Researcher: The target is a fimbrial protein from Pseudomonas aeruginosa, possibly just one domain of it, and the binder is a 78-residue minibinder.

Target sequence: MEGYNLRATLEHNAFFTTCSTQKSTIDVNMGRPTAYDIKRGAVPDHGFSLDVVCEGLNPSIKPPVKVYFEGNSIQDGLLNLTGRGEAGVAQGVGISLTSSKGAALPFTQARALPLDWLASGAGTEMYRFVGSARYVATGGKITAGKADSILTYILEYN

Starting design: MIKSLEIKVKDDGFDNIDYIRVYYYKKGKEYYVKVRFKYKDDDGVDDYYYVLKNEEEFLDFIDFLKESYKGYKVKIKQ

Backbone model:
């Protein structure tokens, strides 16, 4: 009885009840690179971070927290511009998305990436994911125009 | 558990271009090029500098700019 209770107690007590972020939106300003700079790959990376606070009944084990994304992607790490193909939208350009560890940002749950644990608080655990975005040429003719996009993140824990 | 947070990737006003001017000079076989983007509504000027190896690259660069910024005011200054 006691040995079974111990194992069941540990599994029961290892769960977070919620993980959340303070911000509802992160804006990544991509600057004003020229079409020529994008063509030759001479564009800067623009960093962003997801700071996540997890609460729970017993977070002391620090179970993994993972992230994957949703958006209009061509493939992992490559995001289409909003309105692609419409008048006034830049052509031949997409957005490359990578983690600080060099991984393409995943657009499927199966390839979700772990967040780094940062710190413990009172009844909380804090995690961080660091990524970056840059414009890339996607092939074909590059034309200037509006070059915005959007993606959402999905946290996976427990 | 799914948590939705929007990450907005935003350009910095590409559609706010008033005009584009290309300045250049030749030094040996190389072309030293400045491309100036002037923005509307007192939003400033951005200058971009390129060194092109020869006349072929320079003409290709000019063709690329004119095609990529079709519909914008592009002028070549020497």

How does the binder sit?

Modeller: The structures and binding effects here are all computed predictions, not experimental findings. The binder's first strand lies between two target strands, hydrogen-bonding through its backbone to the stretches from Ser24 to Gly31 and from Ser149 to Tyr153. The binder's sheet and nearby loops surround target Arg32 and Thr34, while its helix meets the target's short helix at Tyr36 and loop at Ala144. Each new design is compared with the working design, the best so far.

Researcher: Is M1K with I2L predicted to bind better or worse than the starting design?

Modeller: Neither; about the same. Binder Met1 rests against target Tyr157, which lysine only grazes. Leu2 keeps isoleucine's contact with target Ile154 and adds Arg7 and Ala8. These changes at the strand's tip bring no net benefit, and neither is kept.

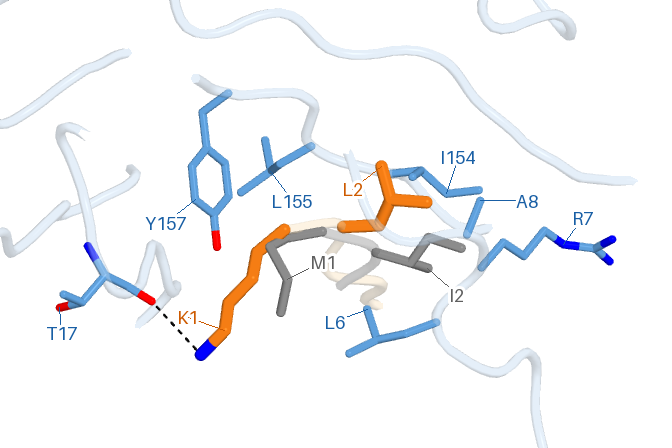
M1K and I2L near target Arg7, Ala8, Ile154 and Tyr157, with old side chains gray, new ones orange and target residues blue. Throughout, dashed lines are the polar contacts of just the one model drawn; some don't hold up in repeat predictions, and the text doesn't count them.

Researcher: Does L5G with S68A reduce the predicted affinity?

Modeller: No, it raises it. Binder Gly5 gives up leucine's packing against target Ser24 and Tyr153 but keeps the backbone bond to Tyr153. Ala68 loses serine's hydrogen bond to target Ile142 and keeps its backbone bond to Ala144. Smaller side chains may let the backbones settle together, and binder Met1 does gain a backbone bond to target Tyr157. The credit can't be divided, and both mutations enter the working design.

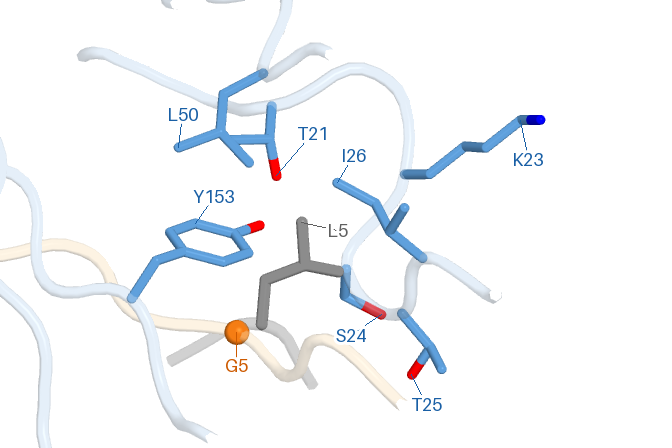
L5G beside target Ser24, Ile26 and Tyr153.

Researcher: Should D42H with F61I be avoided?

Modeller: Not necessarily; the prediction is neutral. Binder position 42 only brushes target Arg32, as aspartate or histidine. Ile61 leans on target Tyr36 as phenylalanine does, suggesting that this contact needs no aromatic ring. The working design stays unchanged.

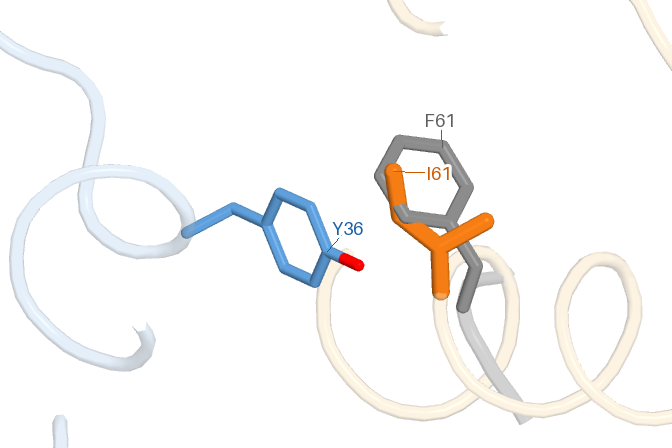
F61I beside target Tyr36.

Researcher: Would K10L with A68W be expected to bind better or worse?

Modeller: Far worse, and the binder has no reliable placement. Leucine can't reproduce binder Lys10's salt bridge to target Asp27. Tryptophan adds great bulk where binder Ala68 is close enough to target Ala144 for a backbone bond. Either could be responsible, and both are dropped.

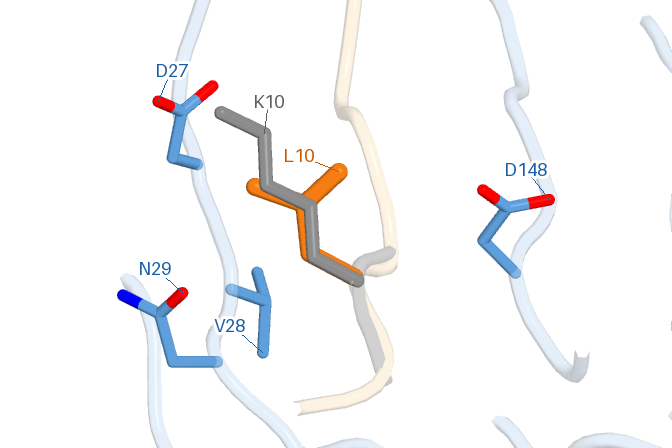
K10L near target Asp27, Val28 and Asn29.

Researcher: Does K3Y with V9I lower the modelled affinity?

Modeller: No, it leaves it about as is. Binder Tyr3 keeps lysine's contacts with target Leu155, spreads onto Cys19, Ser20 and Tyr153, and hydrogen-bonds to Thr21. Ile9 adds target Val28 and Leu151 to valine's contacts with Met30, Ile95 and Ser149. Elsewhere binder Ile7 loses target Phe69, and binder Phe14 loses target Gly145, perhaps offsetting the gains. The pair isn't kept.

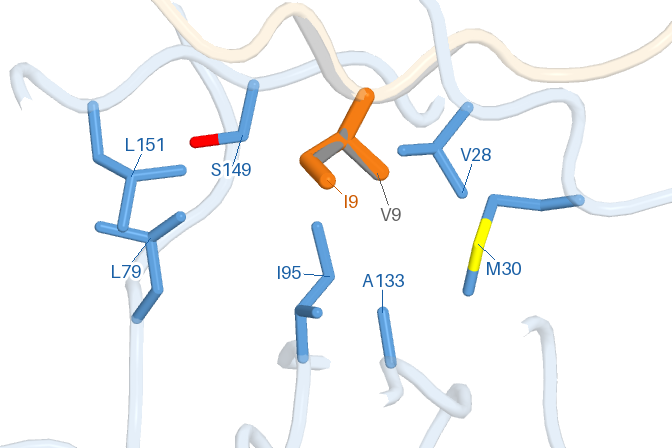
V9I among target Val28, Met30, Ile95 and Leu151.

Researcher: Is Y48L with Y69H something to avoid?

Modeller: Yes, predicted binding drops sharply, and the pose becomes uncertain. Binder Tyr48 hydrogen-bonds to the backbone of target Arg32 and lies against Thr34. Binder Tyr69 bonds to the backbone of target Ala35 and touches Ala144. Leucine has no hydroxyl and histidine has a shorter reach, so both anchors may be lost. The tyrosines stay.

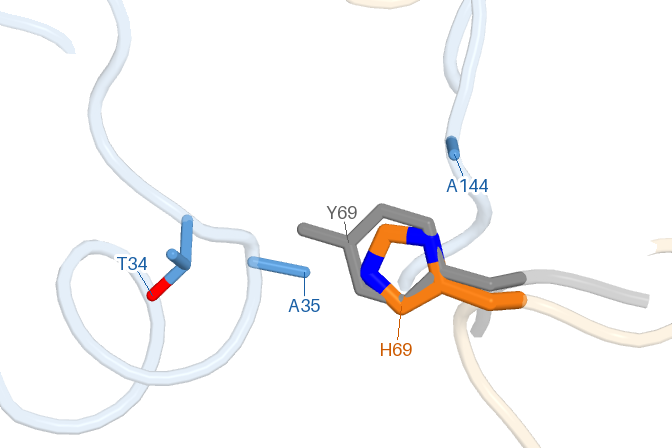
Y69H near target Thr34, Ala35 and Ala144.

Researcher: Is V9I with F14M predicted to do better or worse than the working design?

Modeller: Better. Binder Ile9 again extends to target Val28 and Leu151, plausibly filling that hydrophobic pocket more fully. Flexible Met14 keeps phenylalanine's contact with target Pro33 and trades Gly145 and Ala147 for Arg32 and Tyr135. Binder Asp15 now meets target Gly145 and Lys146, and binder Asp43 takes over Asp12's salt bridge to target Arg32. Neither mutation is seen alone, so they share the credit, and both are carried forward.

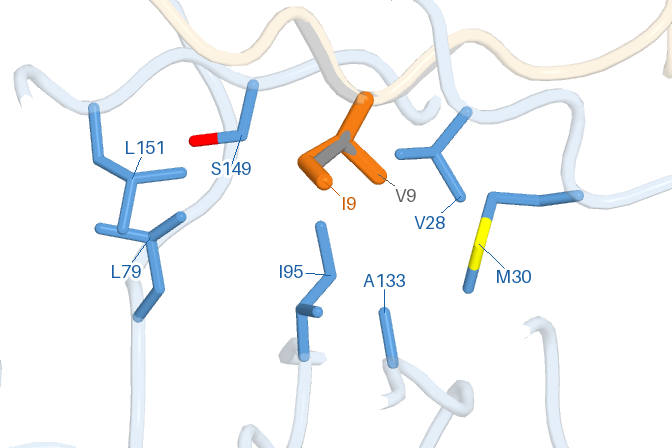
V9I with target Val28, Met30, Ile95, Ser149 and Leu151 around it.

Researcher: Does M14Y with D43E reduce the computed affinity?

Modeller: Yes, it reduces it. Binder Tyr14 leaves methionine's site at target Arg32, Pro33 and Tyr135 for Ala144 and Gly145, and binder Asp15 loses its contacts. Glu43 keeps aspartate's charge but loses the salt bridge and hydrogen bond to target Arg32, so length seems to matter too. Neither is adopted.

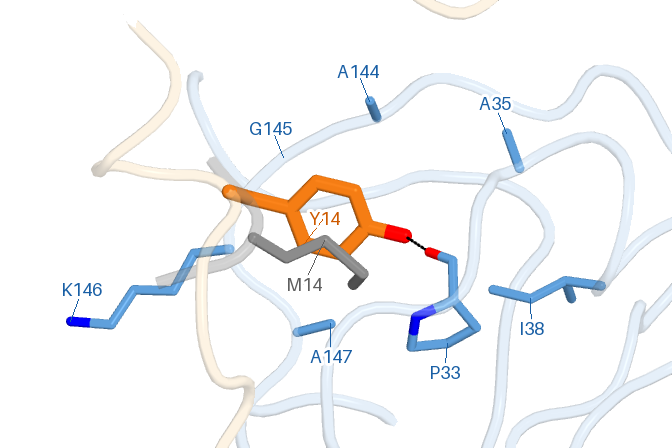
M14Y near target Pro33, Ala144 and Gly145.

Researcher: Should I7F with Y48Q be avoided?

Modeller: Yes, modelled binding falls steeply, with no dependable pose. Binder Ile7 fits among target Phe48, Phe69, Leu151 and Tyr153, where a rigid ring may be too large. Glutamine can hydrogen-bond, but lacks the ring that binder Tyr48 lays against target Thr34. Both are discarded.

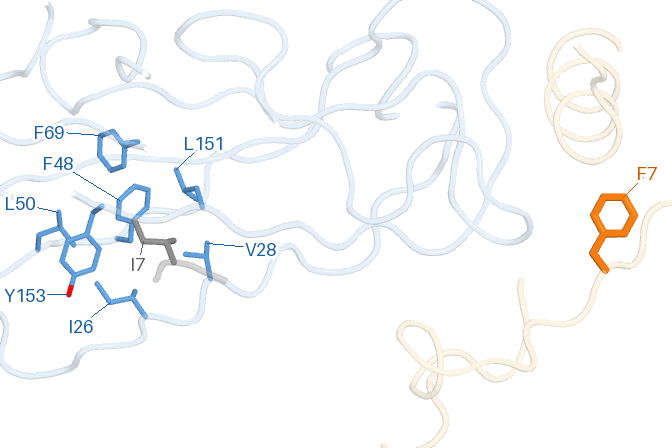
I7F laid onto the earlier design's pose, among target Phe48, Phe69, Leu151 and Tyr153.

Researcher: Would I9K with Y39W be expected to bind better or worse?

Modeller: Much worse. Binder Trp39 lies against target Arg32 just as tyrosine does. Lys9 still sits among target Val28, Met30 and Ile95, exchanging Leu151 for Ala133, but brings a charge with no partner into an oily pocket, which is the likelier cause. Nearby, binder Asp11 loses its hydrogen bond to target Ala147. The working design stands.

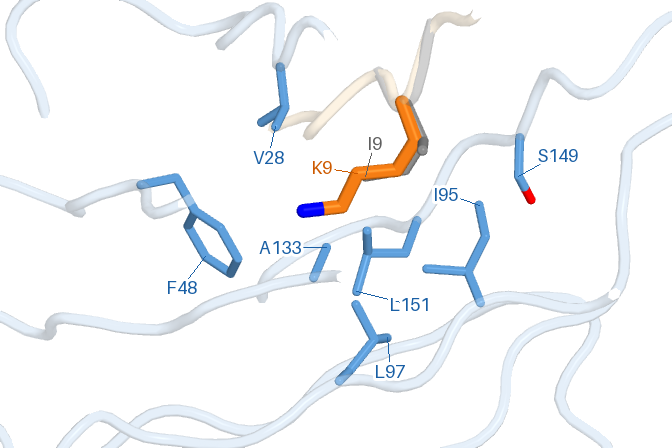
I9K among target Val28, Ile95, Ala133 and Leu151.

Researcher: Does G5I with I9V weaken predicted binding?

Modeller: Yes, greatly. Neither binder position holds a lasting contact, so Gly5's backbone bond to target Tyr153 and Ile9's pocket contacts are gone. Valine sits in that pocket in earlier designs, which casts suspicion on Ile5. Leucine is accommodated there at the start, so isoleucine's branching next to the backbone may be the difficulty. Neither is kept.

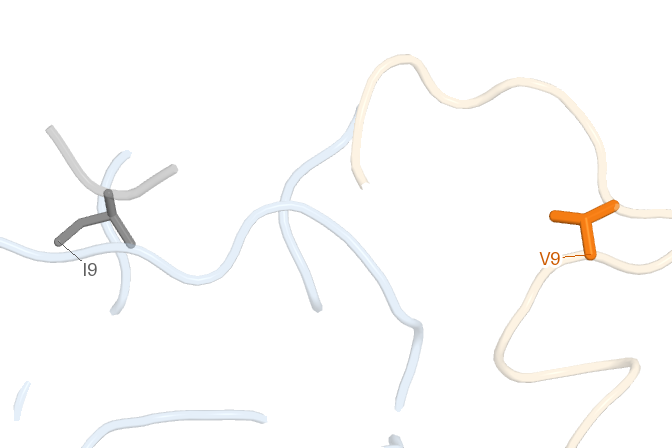
I9V with the old binder laid onto the new pose, and no target residue close enough to draw.

Researcher: Should D15E with Y69M be avoided?

Modeller: Yes, expected binding drops. Binder Glu15 touches target Gly145 and Lys146 as aspartate does. Met69 still reaches target Ala144 but loses tyrosine's packing and hydrogen bond at Ala35, while binder Met14 slips off target Pro33. The missing tyrosine is the more plausible cause, and both are dropped.

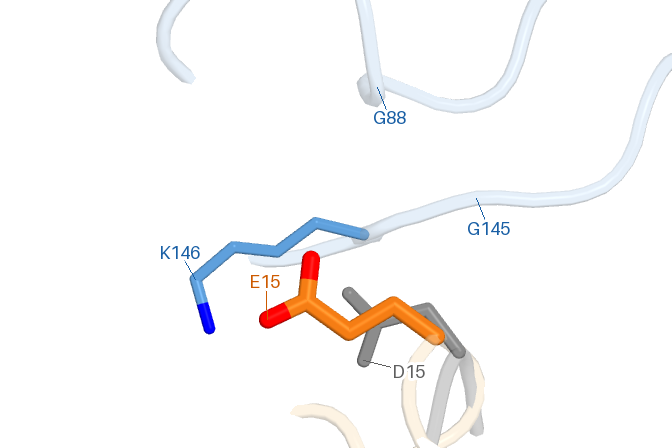
D15E beside target Gly145 and Lys146.

Researcher: Is G5D with F61W predicted to bind better or worse?

Modeller: Worse. Binder Asp5 keeps the backbone bond to target Tyr153 and now presses against that residue, but neighbouring Glu6 loses its backbone bond to target Ser24. The carboxylate may disturb the strand pairing. Binder Trp61 meets target Tyr36 like phenylalanine, though its bulk could contribute too. The working design is unchanged.

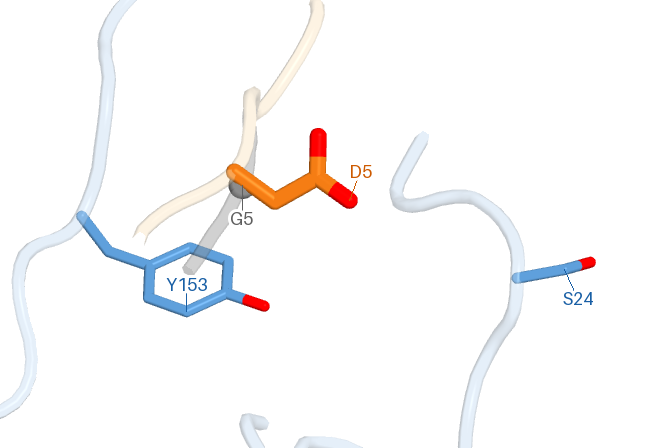
G5D beside target Ser24 and Tyr153.

Researcher: Does I7F with D12W reduce the modelled affinity?

Modeller: Yes, severely, and the binder shifts. Its Phe7 gains target Ile26, Ser49 and Leu50 but loses Phe69, while its Ile9 loses target Ser149 and Leu151, as though the ring levers the strand out of place. Trp12 only skims target Asn29, giving up aspartate's backbone bond to Gly31 and contact with Arg32. Either could drive the loss, and neither is retained.

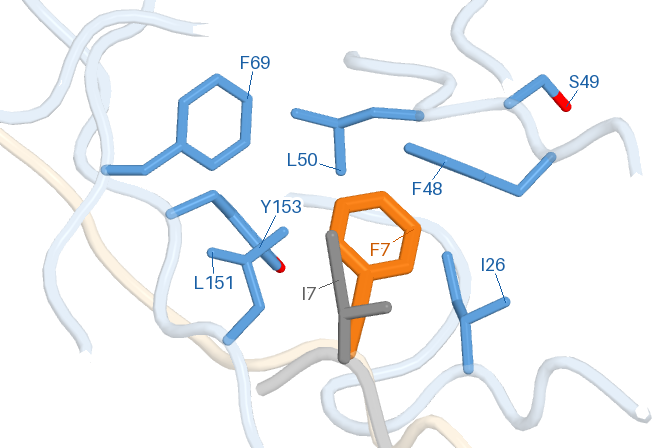
I7F among target Ile26, Phe48, Leu50 and Tyr153.

Researcher: Is K8R with A68Q one to avoid?

Modeller: Yes, predicted binding drops a long way. Binder Arg8 preserves lysine's contacts with target Thr25 and Ile150 and its backbone bonds to Ile26 and Val28. Gln68 loses alanine's backbone bond to target Ala144, and binder Met14 loses its whole site. Together with the tryptophan design, this suggests little room at position 68. Both are left out.

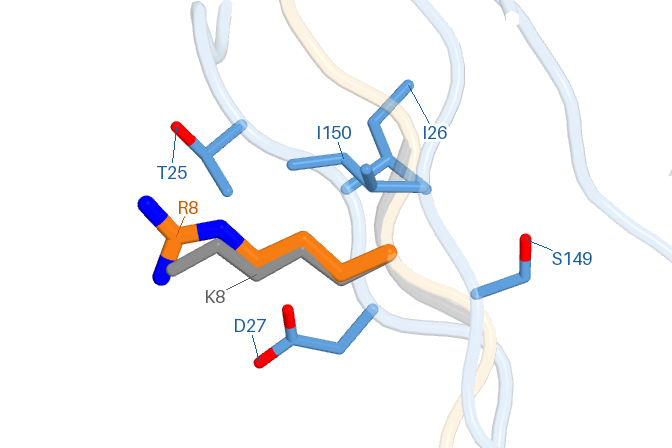
K8R near target Thr25, Asp27 and Ile150.

Researcher: Would G5A with F64I be expected to bind better or worse?

Modeller: Far worse, with no trustworthy placement to inspect. Binder Phe64 spans target Ala35, Tyr36 and Lys39, a surface isoleucine may be too short to cover. Alanine adds only a methyl where binder Gly5 pairs with target Tyr153, and the starting design holds its pose with leucine there. That points tentatively to F64I. Neither is kept.

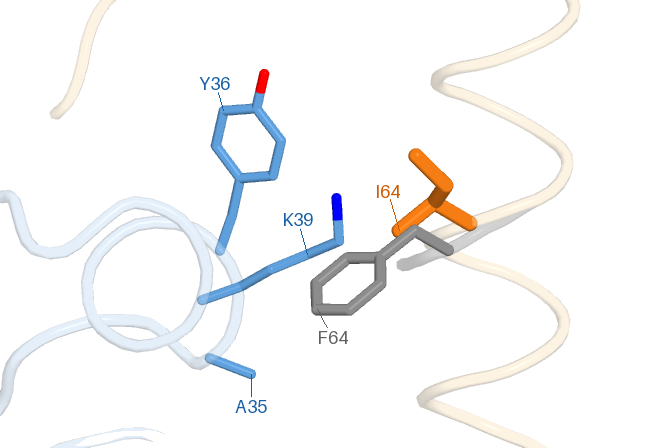
F64I laid onto the earlier design's pose, beside target Ala35, Tyr36 and Lys39.

Researcher: Does D11S with E67D lower the computed affinity?

Modeller: Yes, it lowers it. Binder Ser11 removes a like-charge pairing with target Asp148, but also loses aspartate's packing and hydrogen bond at Ala147, and binder Ile9, Lys10 and Asp12 shed contacts. Asp67 keeps glutamate's salt bridge to target Lys141. Asp11 may therefore help brace its loop despite the repulsion. The pair is dropped.

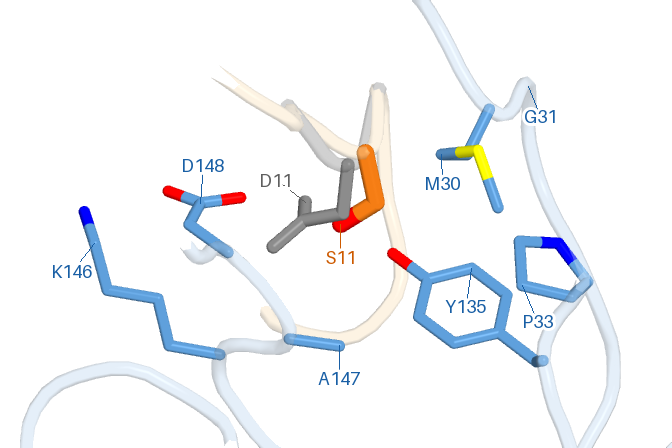
D11S near target Lys146, Ala147 and Asp148.

Researcher: Should I2K with K73P be avoided?

Modeller: Not necessarily; it's predicted to be neutral. Binder Ile2 only grazes the target in the working design, whereas lysine hydrogen-bonds to target Tyr68 and rests on Ile154. Binder position 73 makes no lasting contact with either side chain. The new contacts bring no overall gain, so neither mutation is adopted.

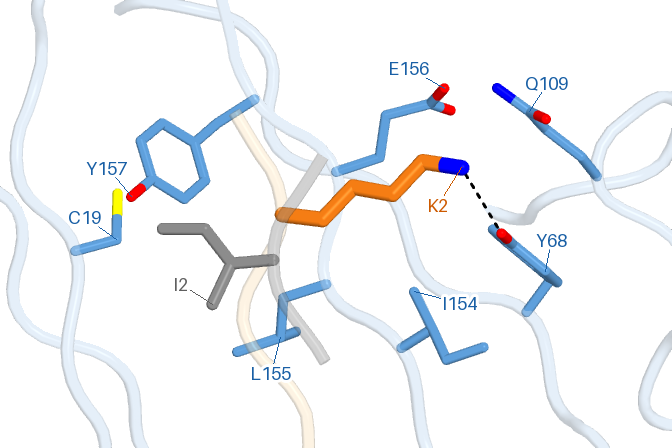
I2K near target Tyr68 and Ile154.

Researcher: Which design is best overall?

Modeller: The one carrying L5G, S68A, V9I and F14M. It is predicted to bind far better than the start, with a confidently modelled interface.

Final design: MIKSGEIKIKDDGMDNIDYIRVYYYKKGKEYYVKVRFKYKDDDGVDDYYYVLKNEEEFLDFIDFLKEAYKGYKVKIKQ

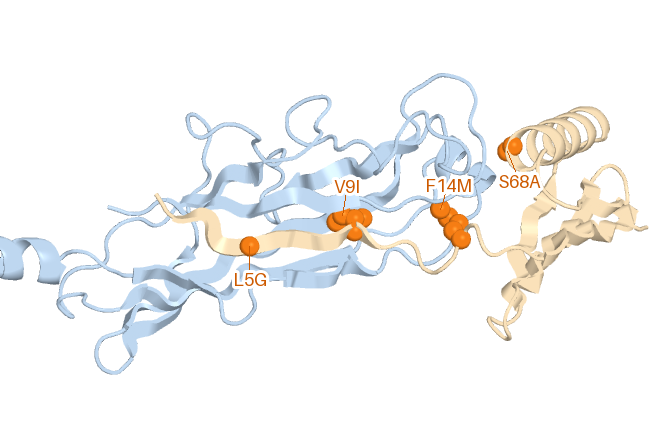
The final complex, with the target pale blue, the binder pale orange and side chains that differ from the start as orange spheres.

Researcher: What does this target want from a binder?

Modeller: The predictions favor a strand paired on both edges along binder positions 5 to 10. They prefer glycine at 5, isoleucines at 7 and 9 for the hydrophobic groove around target Leu151, and lysine at 10 facing target Asp27. In the following loop they favor Asp11, Asp12 and a flexible Met14, with binder Asp43 and Asp46 near target Arg32. Binder Tyr48, Tyr50, Phe64 and Tyr69 cover the region around the target's short helix, and a small residue at 68 suits the close approach to target Ala144.

Since the mutations come in pairs, individual blame is inferred. Still, the predictions argue against isoleucine or aspartate at binder position 5, phenylalanine at 7, a charge at 9, bulk at 68, and replacing the aromatics at 48, 64 and 69. The binder's N-terminal tip and positions 42 and 73 appear more tolerant.